The target is a type II toxin-antitoxin system RelE/ParE family toxin from an unclassified Novosphingobium.

Target sequence: MPSFRITVAARYDLADIDDYSVERFGEEAAEAYARGLTEAFLFLTRYPLSGRLRPELPADTRCKTYRSHLIFYRFTDDTVFIQRILHHSQDAAAHLRP

Starting nanobody, numbered sequentially along the chain: QVQLQESGGGLVQAGGSLRLSCTVSGRTSSVRTLGWFRQAAGKGREFVAAMVVGTGLTYHTDSVKGRFTISKDSAKNTMYLQMNSLKPEDTAVYYCAHSRLRVLPTHAEEYDNWGQGTQVTVSS

In silico complex, binder last:
């Protein structure tokens, strides 16, 4: 069964989202948002090609929307690598290049 | 800081059952995911199961799905791993760990602190 991994950069993105959600909307809202993100990640493990291919980004990066954020990932060796989770107003190219 | 203490390990016959406990203490407000890993002799730590504390969302690795069940007693700050239909290949040191991530982390590098481990030995 395919699985997902959360990269170091994506872990920082998730921490930032959580901090913002708790500060602005409280613990319950933060948990609900994270639950939806988890479900989105699990969906990608079942349908890894469902995200829109972004040819302008490196390494066959795909993108899937979850509410106000875009999940950037790649799929290889039966594993979904969650690379970044960026607010849809952010410049993906700038954040996905080192 | 967060402290984790495993218990409930031991020797059990193949086909038998065992329940592991992980008691969580200290600054538990940062504990958002609890997970179980295991390490067989000479191997790396392998993900077994995890639970998001607030939502109860769980995930089990394929090799234990249907046999192992992760659960939590919130009143006791204790997570459990019920292990049924045990096989010799389940023999390992079992570790509990926590993560500040609410999204289910399935790899060891995604976890922040670890318990000391409890030995599970399954005889043929």
């Amino acid at each position: 069964m395919p699985s997902f991994r959360i990269t170091v950069a994506a872990r920082y993105d998730l921490a930032d989202i959580d901090d913002y959600s708790v500060e602005r909307f409280g613990e319950e809202a933060a948990e609900a948002y994270a639950r939806g993100l988890t479900e989105a990640f699990l969906f990608l493990t079942r349908y890894p090609l469902s995200g829109r291919l972004r040819p302008e980004l490196p390494a066959d990066t795909r993108c899937k929307t979850y509410r106000s954020h875009l999940i950037f990932y790649r799929f290889t060796d039966d594993t979904v690598f969650i690379q970044r989770i960026l607010h849809h107003s952010q410049d993906a190219a700038a954040h996905l290049r080192p | 800081q967060v402290q984790l203490q495993e218990s409930g390990g031991g020797l059990v016959q193949a086909g038998g059952s065992l329940r592991l406990s992980c008691t969580v203490s200290g600054r538990t407000s940062s504990v958002r995911t609890l997970g179980w890993f295991r390490q067989a002799a000479g191997k790396g730590r392998e993900f077994v199961a995890a639970m998001v504390v607030g939502t109860g969302l769980t995930y089990h690795t394929d090799s234990v799905k249907g046999r192992f069940t992760i659960s939590k007693d919130s009143a006791k700050n204790t997570m459990y791993l019920q292990m049924n239909s045990l096989k010799p290949e389940d023999t390992a040191v079992y570790y509990c760990a926590h993560s500040r991530l609410r999204v289910l982390p399935t790899h060891a590098e995604e976890y922040d602190n670890w318990g000391q481990g409890t030995q599970v030995t399954v005889s043929s």

Every structure and binding change here is a computer prediction rather than a measurement.

The first mutant changes H to Q at position 107, in the binder's CDR3 loop, where the histidine rests against R5 on a target strand. The predicted result is a loss of binding relative to the start, so the edit is dropped. The model cannot place this mutant reliably, which leaves the cause open.

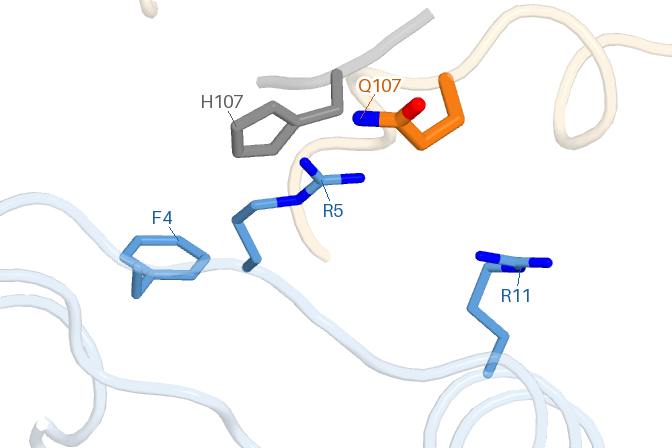
H to Q at position 107, with the old side chain gray, the new one orange, and target residues F4, R5 and R11 blue. Only one of the repeated predictions is pictured each time, with dashes for its possible hydrogen bonds; only those that persist from model to model count as bonds in the text.

Also in CDR3, L to R at position 101 replaces a leucine lying against the target's helical R11 and L14. The modelled interface binds about as well, and leucine stays. Arginine touches target A15, and binder E109 gains a salt bridge to target R11, while binder H107 and E110 lose contacts with the target strand. These changes may cancel out.

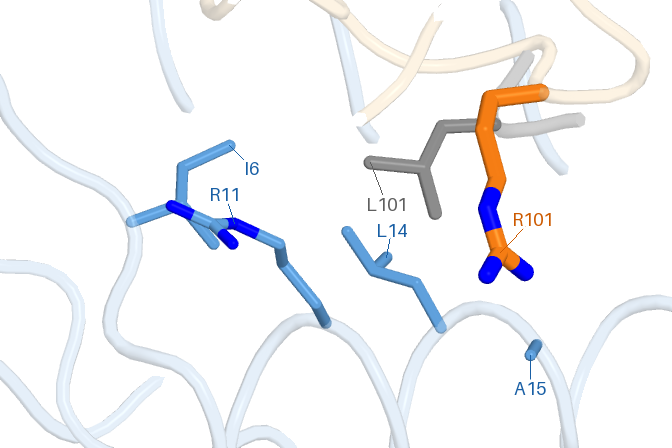
L to R at position 101, beside target I6, R11, L14 and A15.

In CDR1, R to Y at position 32 removes an arginine that forms a salt bridge with target D18. Predicted binding is far worse than at the start. No trustworthy pose emerges, but a neutral tyrosine cannot supply that charge pairing, a plausible cause of the loss.

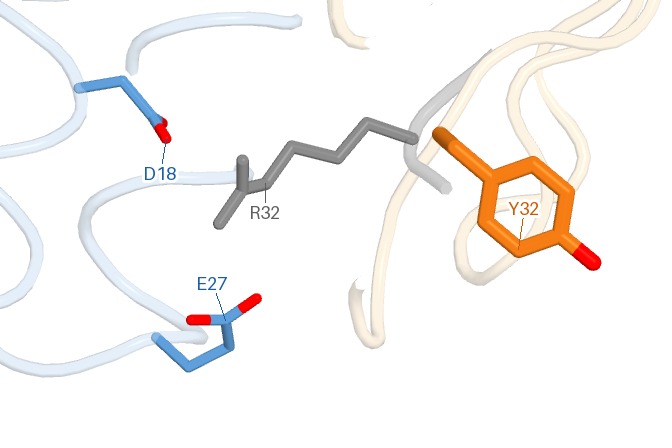
R to Y at position 32, with target D18 and E27.

T to V at position 55 swaps a hydroxyl for a methyl where CDR2 meets target E31. The interface is expected to be about as strong, so threonine stays. The similarly shaped valine keeps the contact, suggesting that the hydroxyl adds little.

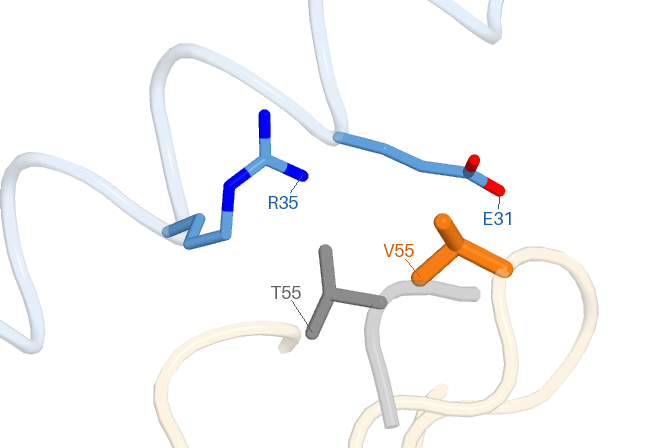
T to V at position 55, near target E31 and R35.

H to Y at position 107 enlarges the ring that leans on target R5. The computed grip is essentially unchanged, and the edit is left behind. Tyrosine hydrogen-bonds to target S3 and lies against F4 and R5, so extra contacts do not automatically make a better design.

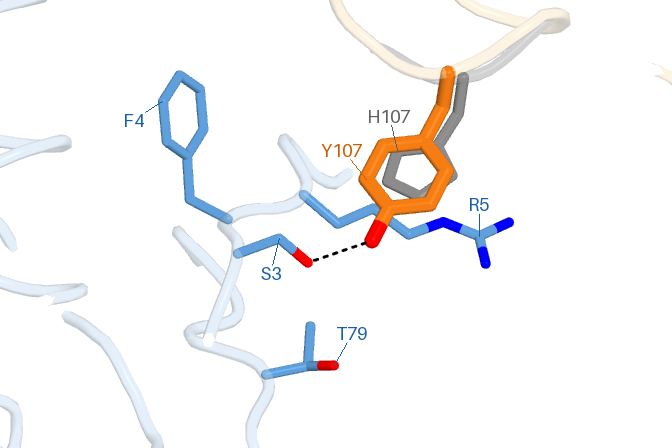
H to Y at position 107, with target S3, F4, R5 and T79.

L to Q at position 101 puts a polar side chain where leucine meets target R11 and L14. The prediction is rough parity with the start, which remains the best design so far. Glutamine only grazes R11, and binder E110 trades its hydrogen bond to the target's I6 backbone for a salt bridge with R11. Position 101 appears fairly tolerant.

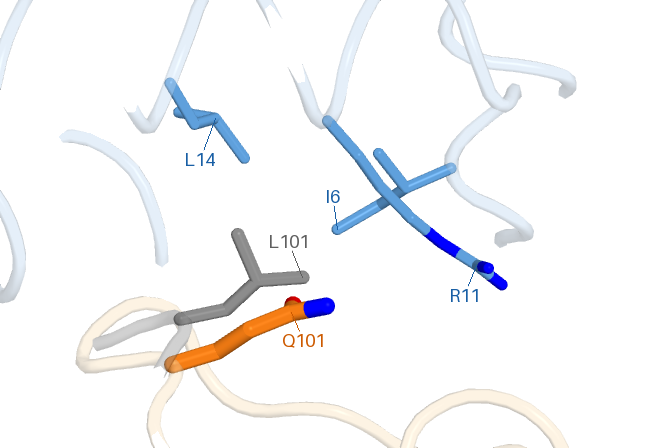
L to Q at position 101, beside target I6, R11 and L14.

P to L at position 105 replaces a CDR3 proline that has no lasting contact with the target. The interface is predicted to bind far better, making this the best design so far. Leucine only brushes target I6, but the backbones of binder T55 and L104 gain hydrogen bonds to target R35 and T38, respectively, while binder L101 leaves target L14. Proline restricts its backbone, so removing it may let the loop settle more favorably.

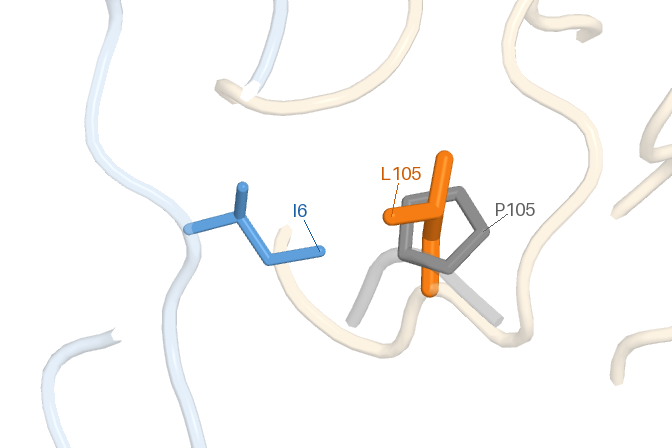
P to L at position 105, with target I6.

With L105 in place, E to D at position 109 shortens a CDR3 side chain that forms a salt bridge with target R5. Modelled binding is on par with the best design so far, and glutamate stays. Aspartate keeps the bridge and adds a backbone hydrogen bond to target R11. Losses elsewhere may offset that: binder L104 stops packing against target T38, and binder H107 loses a hydrogen bond to the target's F4 backbone.

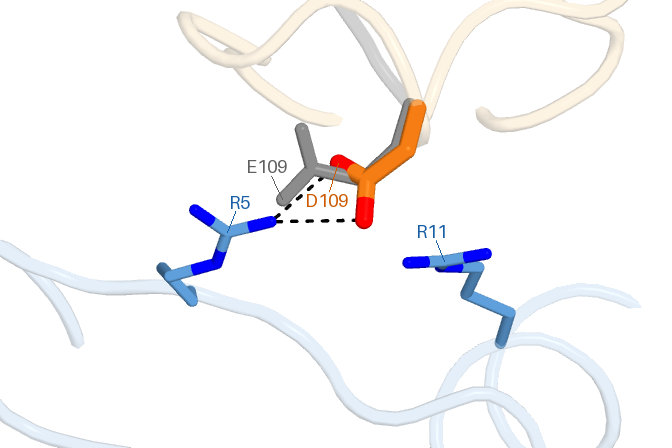
E to D at position 109, near target R5 and R11.

L to F at position 57 brings an aromatic ring to a CDR2 site touching the target's helical R35 and T38. The predicted interface becomes stronger, and the edit is kept. Phenylalanine contacts target T38 and L42, while binder L104 now reaches target F4. The larger side chain probably helps cover this hydrophobic patch.

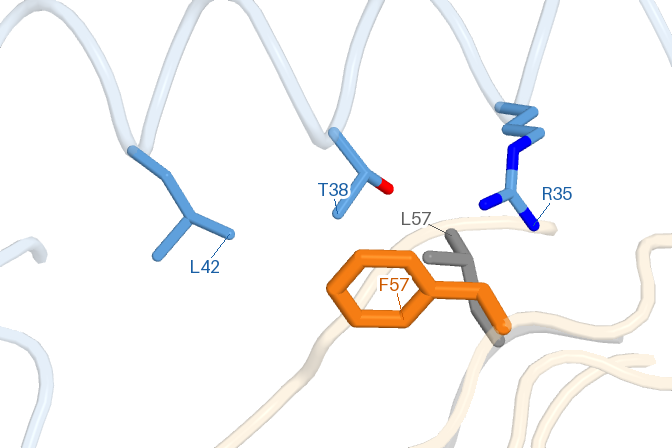
L to F at position 57, with target R35, T38 and L42.

L to V at position 104 trims a CDR3 leucine that touches target F4, T38 and L42 and hydrogen-bonds to T38 through its backbone. This loosens the computed grip, so leucine stays. Valine holds on to T38 but misses F4 and L42, and among other shifts, binder V103 leaves target F41. Valine seems too short to span the patch.

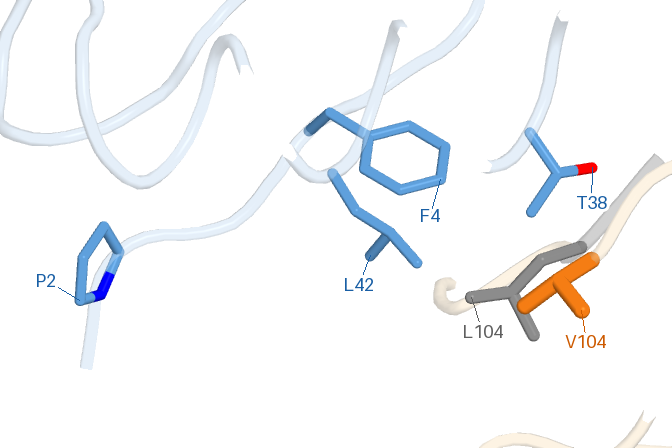
L to V at position 104, with target P2, F4, T38 and L42.

H to D at position 107 places a negative charge where histidine meets the target's positive R5. The predicted result is a loss against the best design so far. Aspartate forms a salt bridge with R5, but binder E109 loses its own. The new acid may simply compete for a partner that is already taken.

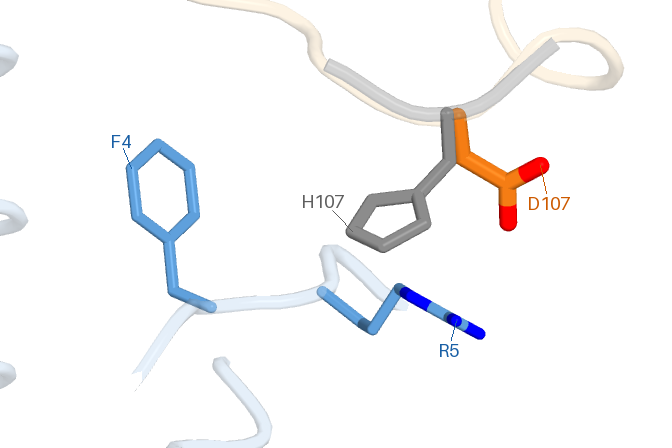
H to D at position 107, beside target F4 and R5.

Y to R at position 59 replaces a CDR2 tyrosine with no consistent target contact. The modelled interface binds far worse. Arginine reaches target M1 and hydrogen-bonds to the P2 backbone, but binder L104 comes away from target F4 and L42, and binder T55 loses its bond to target R35. The new contacts seem a poor trade for the hydrophobic packing.

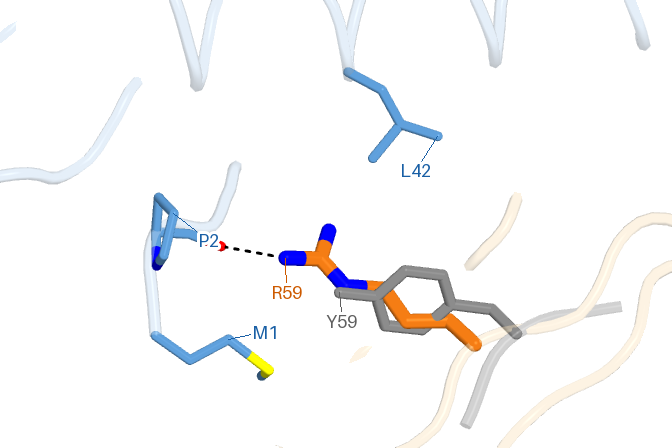
Y to R at position 59, near target M1, P2 and L42.

H to E at position 107 offers a longer acid in place of the histidine beside target R5. Predicted binding is worse than that of the best design so far. Glutamate touches R5 without forming a salt bridge. The contacts do not explain the loss, though the results for both acids suggest that negative charge is unwelcome here.

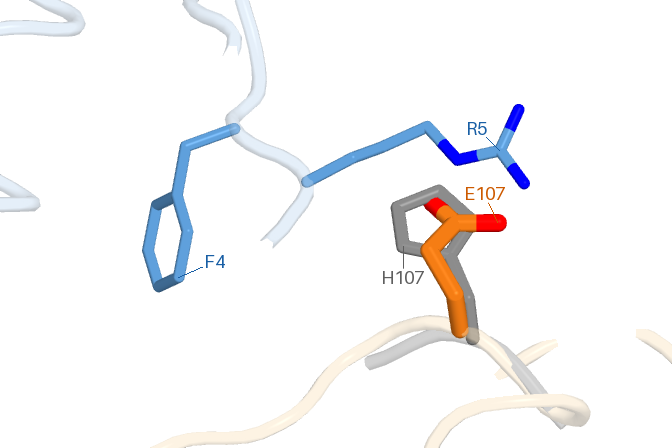
H to E at position 107, with target F4 and R5.

V to Y at position 103 enlarges a CDR3 residue nestled among the target's helical L14, T38 and F41. The interface is expected to become much weaker. Tyrosine touches target L14, A34, L37 and F41, but binder T55, F57 and R102 lose contacts with target R35, T38 and D18, respectively. The ring is probably too bulky to fit without displacing other parts of the binder.

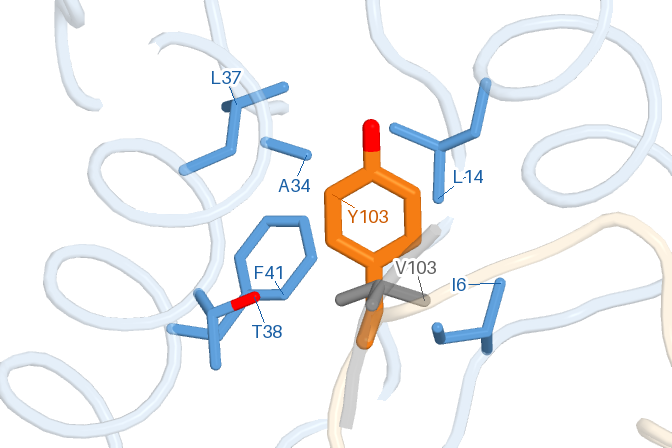
V to Y at position 103, among target I6, L14, A34, L37, T38 and F41.

G to D at position 56 adds an acidic side chain where CDR2 skims target R35. The predicted grip loosens sharply. Aspartate still hardly meets R35, while binder T55 loses its backbone bond to that residue and binder F57 leaves target L42. The loop may need glycine's small size or backbone freedom.

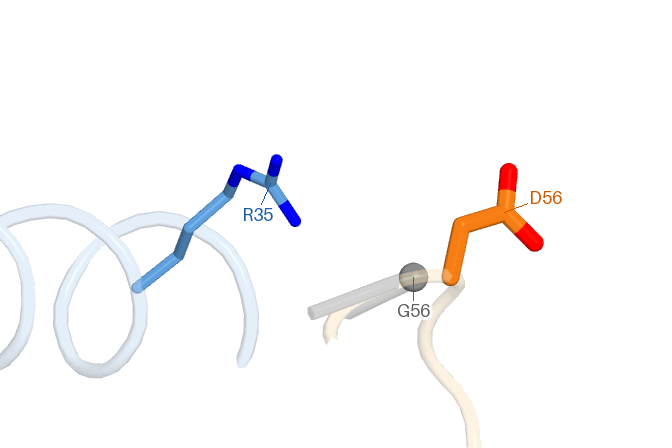
G to D at position 56, beside target R35.

T to L at position 106 replaces a CDR3 threonine in glancing contact with target F4. The computed result is a large gain in binding, and the edit joins L105 and F57. Leucine sits against F4, and binder L101 and V103 pick up target L14 and A34, respectively. Better hydrophobic packing apparently outweighs losing binder T55's bond to target R35 and binder F57's contact with target L42.

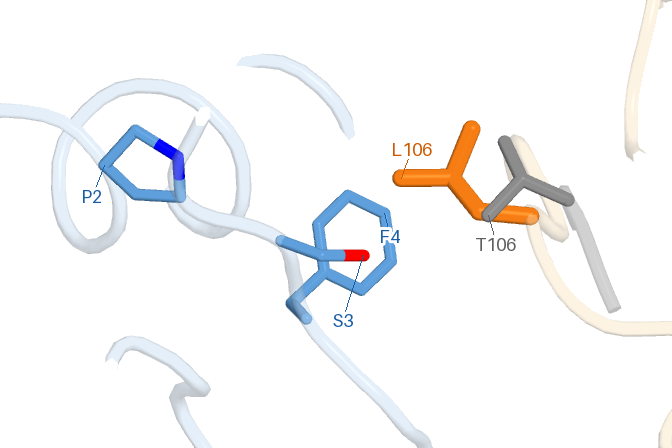
T to L at position 106, with target P2, S3 and F4.

Y to N at position 59 shrinks a tyrosine that, in this updated design, rests on target L42. The interface is predicted to bind worse, so tyrosine stays. Asparagine finds no stable partner, and binder V103 leaves target A34, although binder F57 regains target L42. Together with the arginine result, this suggests that an aromatic ring suits the edge of the hydrophobic patch.

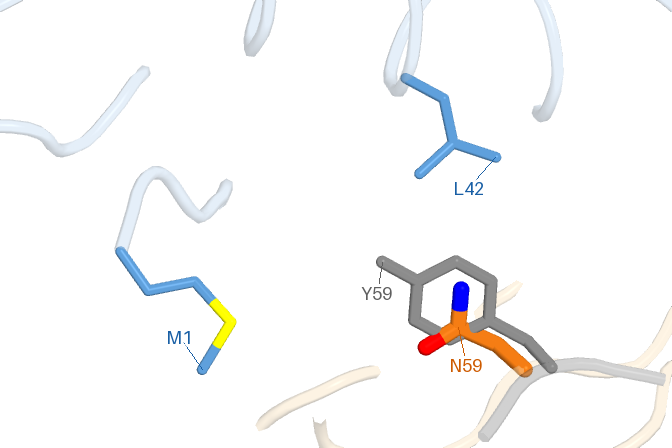
Y to N at position 59, near target M1 and L42.

R to I at position 102 removes a CDR3 arginine that forms salt bridges with target D18, E27 and E31 and lies across A30 and A34. Modelled binding falls below that of the best design so far. Isoleucine still touches D18, E31 and A34, and binder T55 recovers its bond to target R35. The missing salt bridges are the likely cost.

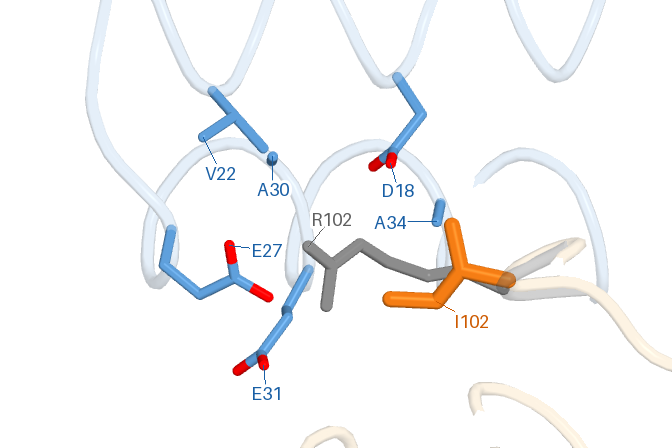
R to I at position 102, with target D18, V22, E27, A30, E31 and A34.

H to Q at position 107 returns in a new setting: histidine still leans on target R5, but now also hydrogen-bonds to S3, R5 and the F4 backbone. The predicted interface is about equally strong, and histidine stays. Glutamine reproduces these contacts, probably because its amide can likewise donate and accept hydrogen bonds. The same edit hurt the starting design, so an edit's effect can depend on its surroundings.

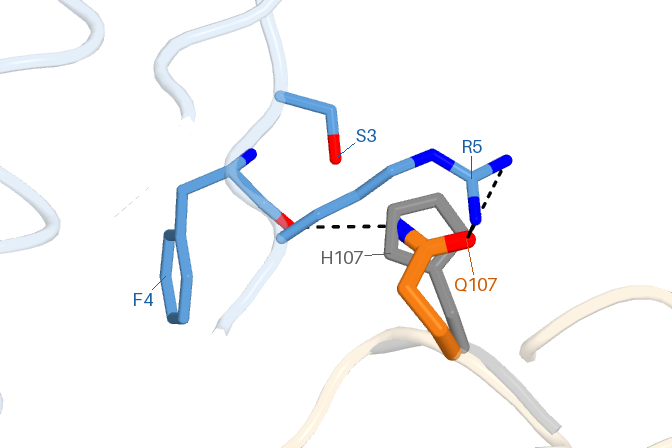
H to Q at position 107, beside target S3, F4 and R5.

The best design overall carries L to F at position 57, P to L at position 105 and T to L at position 106. It is predicted to bind far better than the start, with a confidently modelled interface.

Final sequence: QVQLQESGGGLVQAGGSLRLSCTVSGRTSSVRTLGWFRQAAGKGREFVAAMVVGTGFTYHTDSVKGRFTISKDSAKNTMYLQMNSLKPEDTAVYYCAHSRLRVLLLHAEEYDNWGQGTQVTVSS

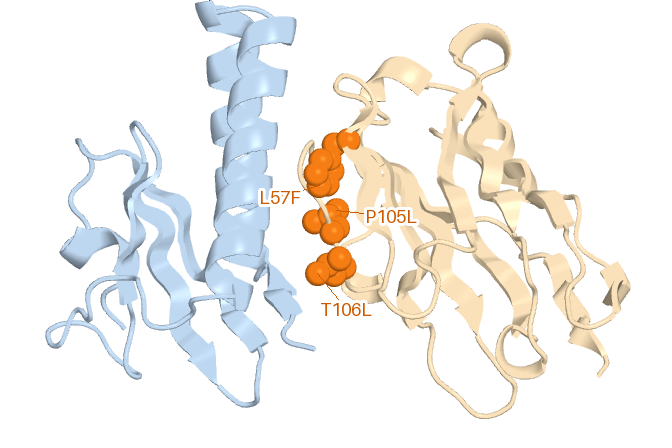
The whole final complex, with the target pale blue, the binder pale orange and the side chains that differ from the start as orange spheres.

Against this target, the predictions favor hydrophobic coverage flanked by matched charges. Binder L104 and L106 cover target F4, while L104 and the aromatic F57 and Y59 cover the helical surface around target T38 and L42. Binder position 103 suits a small hydrophobic residue against target L14 and F41, and position 105 does better with leucine than proline, perhaps through loop shape. Binder R32 and R102 supply positive charge to the target's acidic D18, E27 and E31 patch. Along the target strand, an acid at binder position 109 pairs with R5, binder E110 bonds to the I6 backbone, and position 107 suits a neutral side chain that can hydrogen-bond. Binder positions 55 and 101 tolerate the edits tried.

The predictions argue against removing the binder's arginines at 32 and 102, placing an acid at 56 or 107, crowding 103, shortening 104, or trading the ring at 59 for a charged or small polar side chain.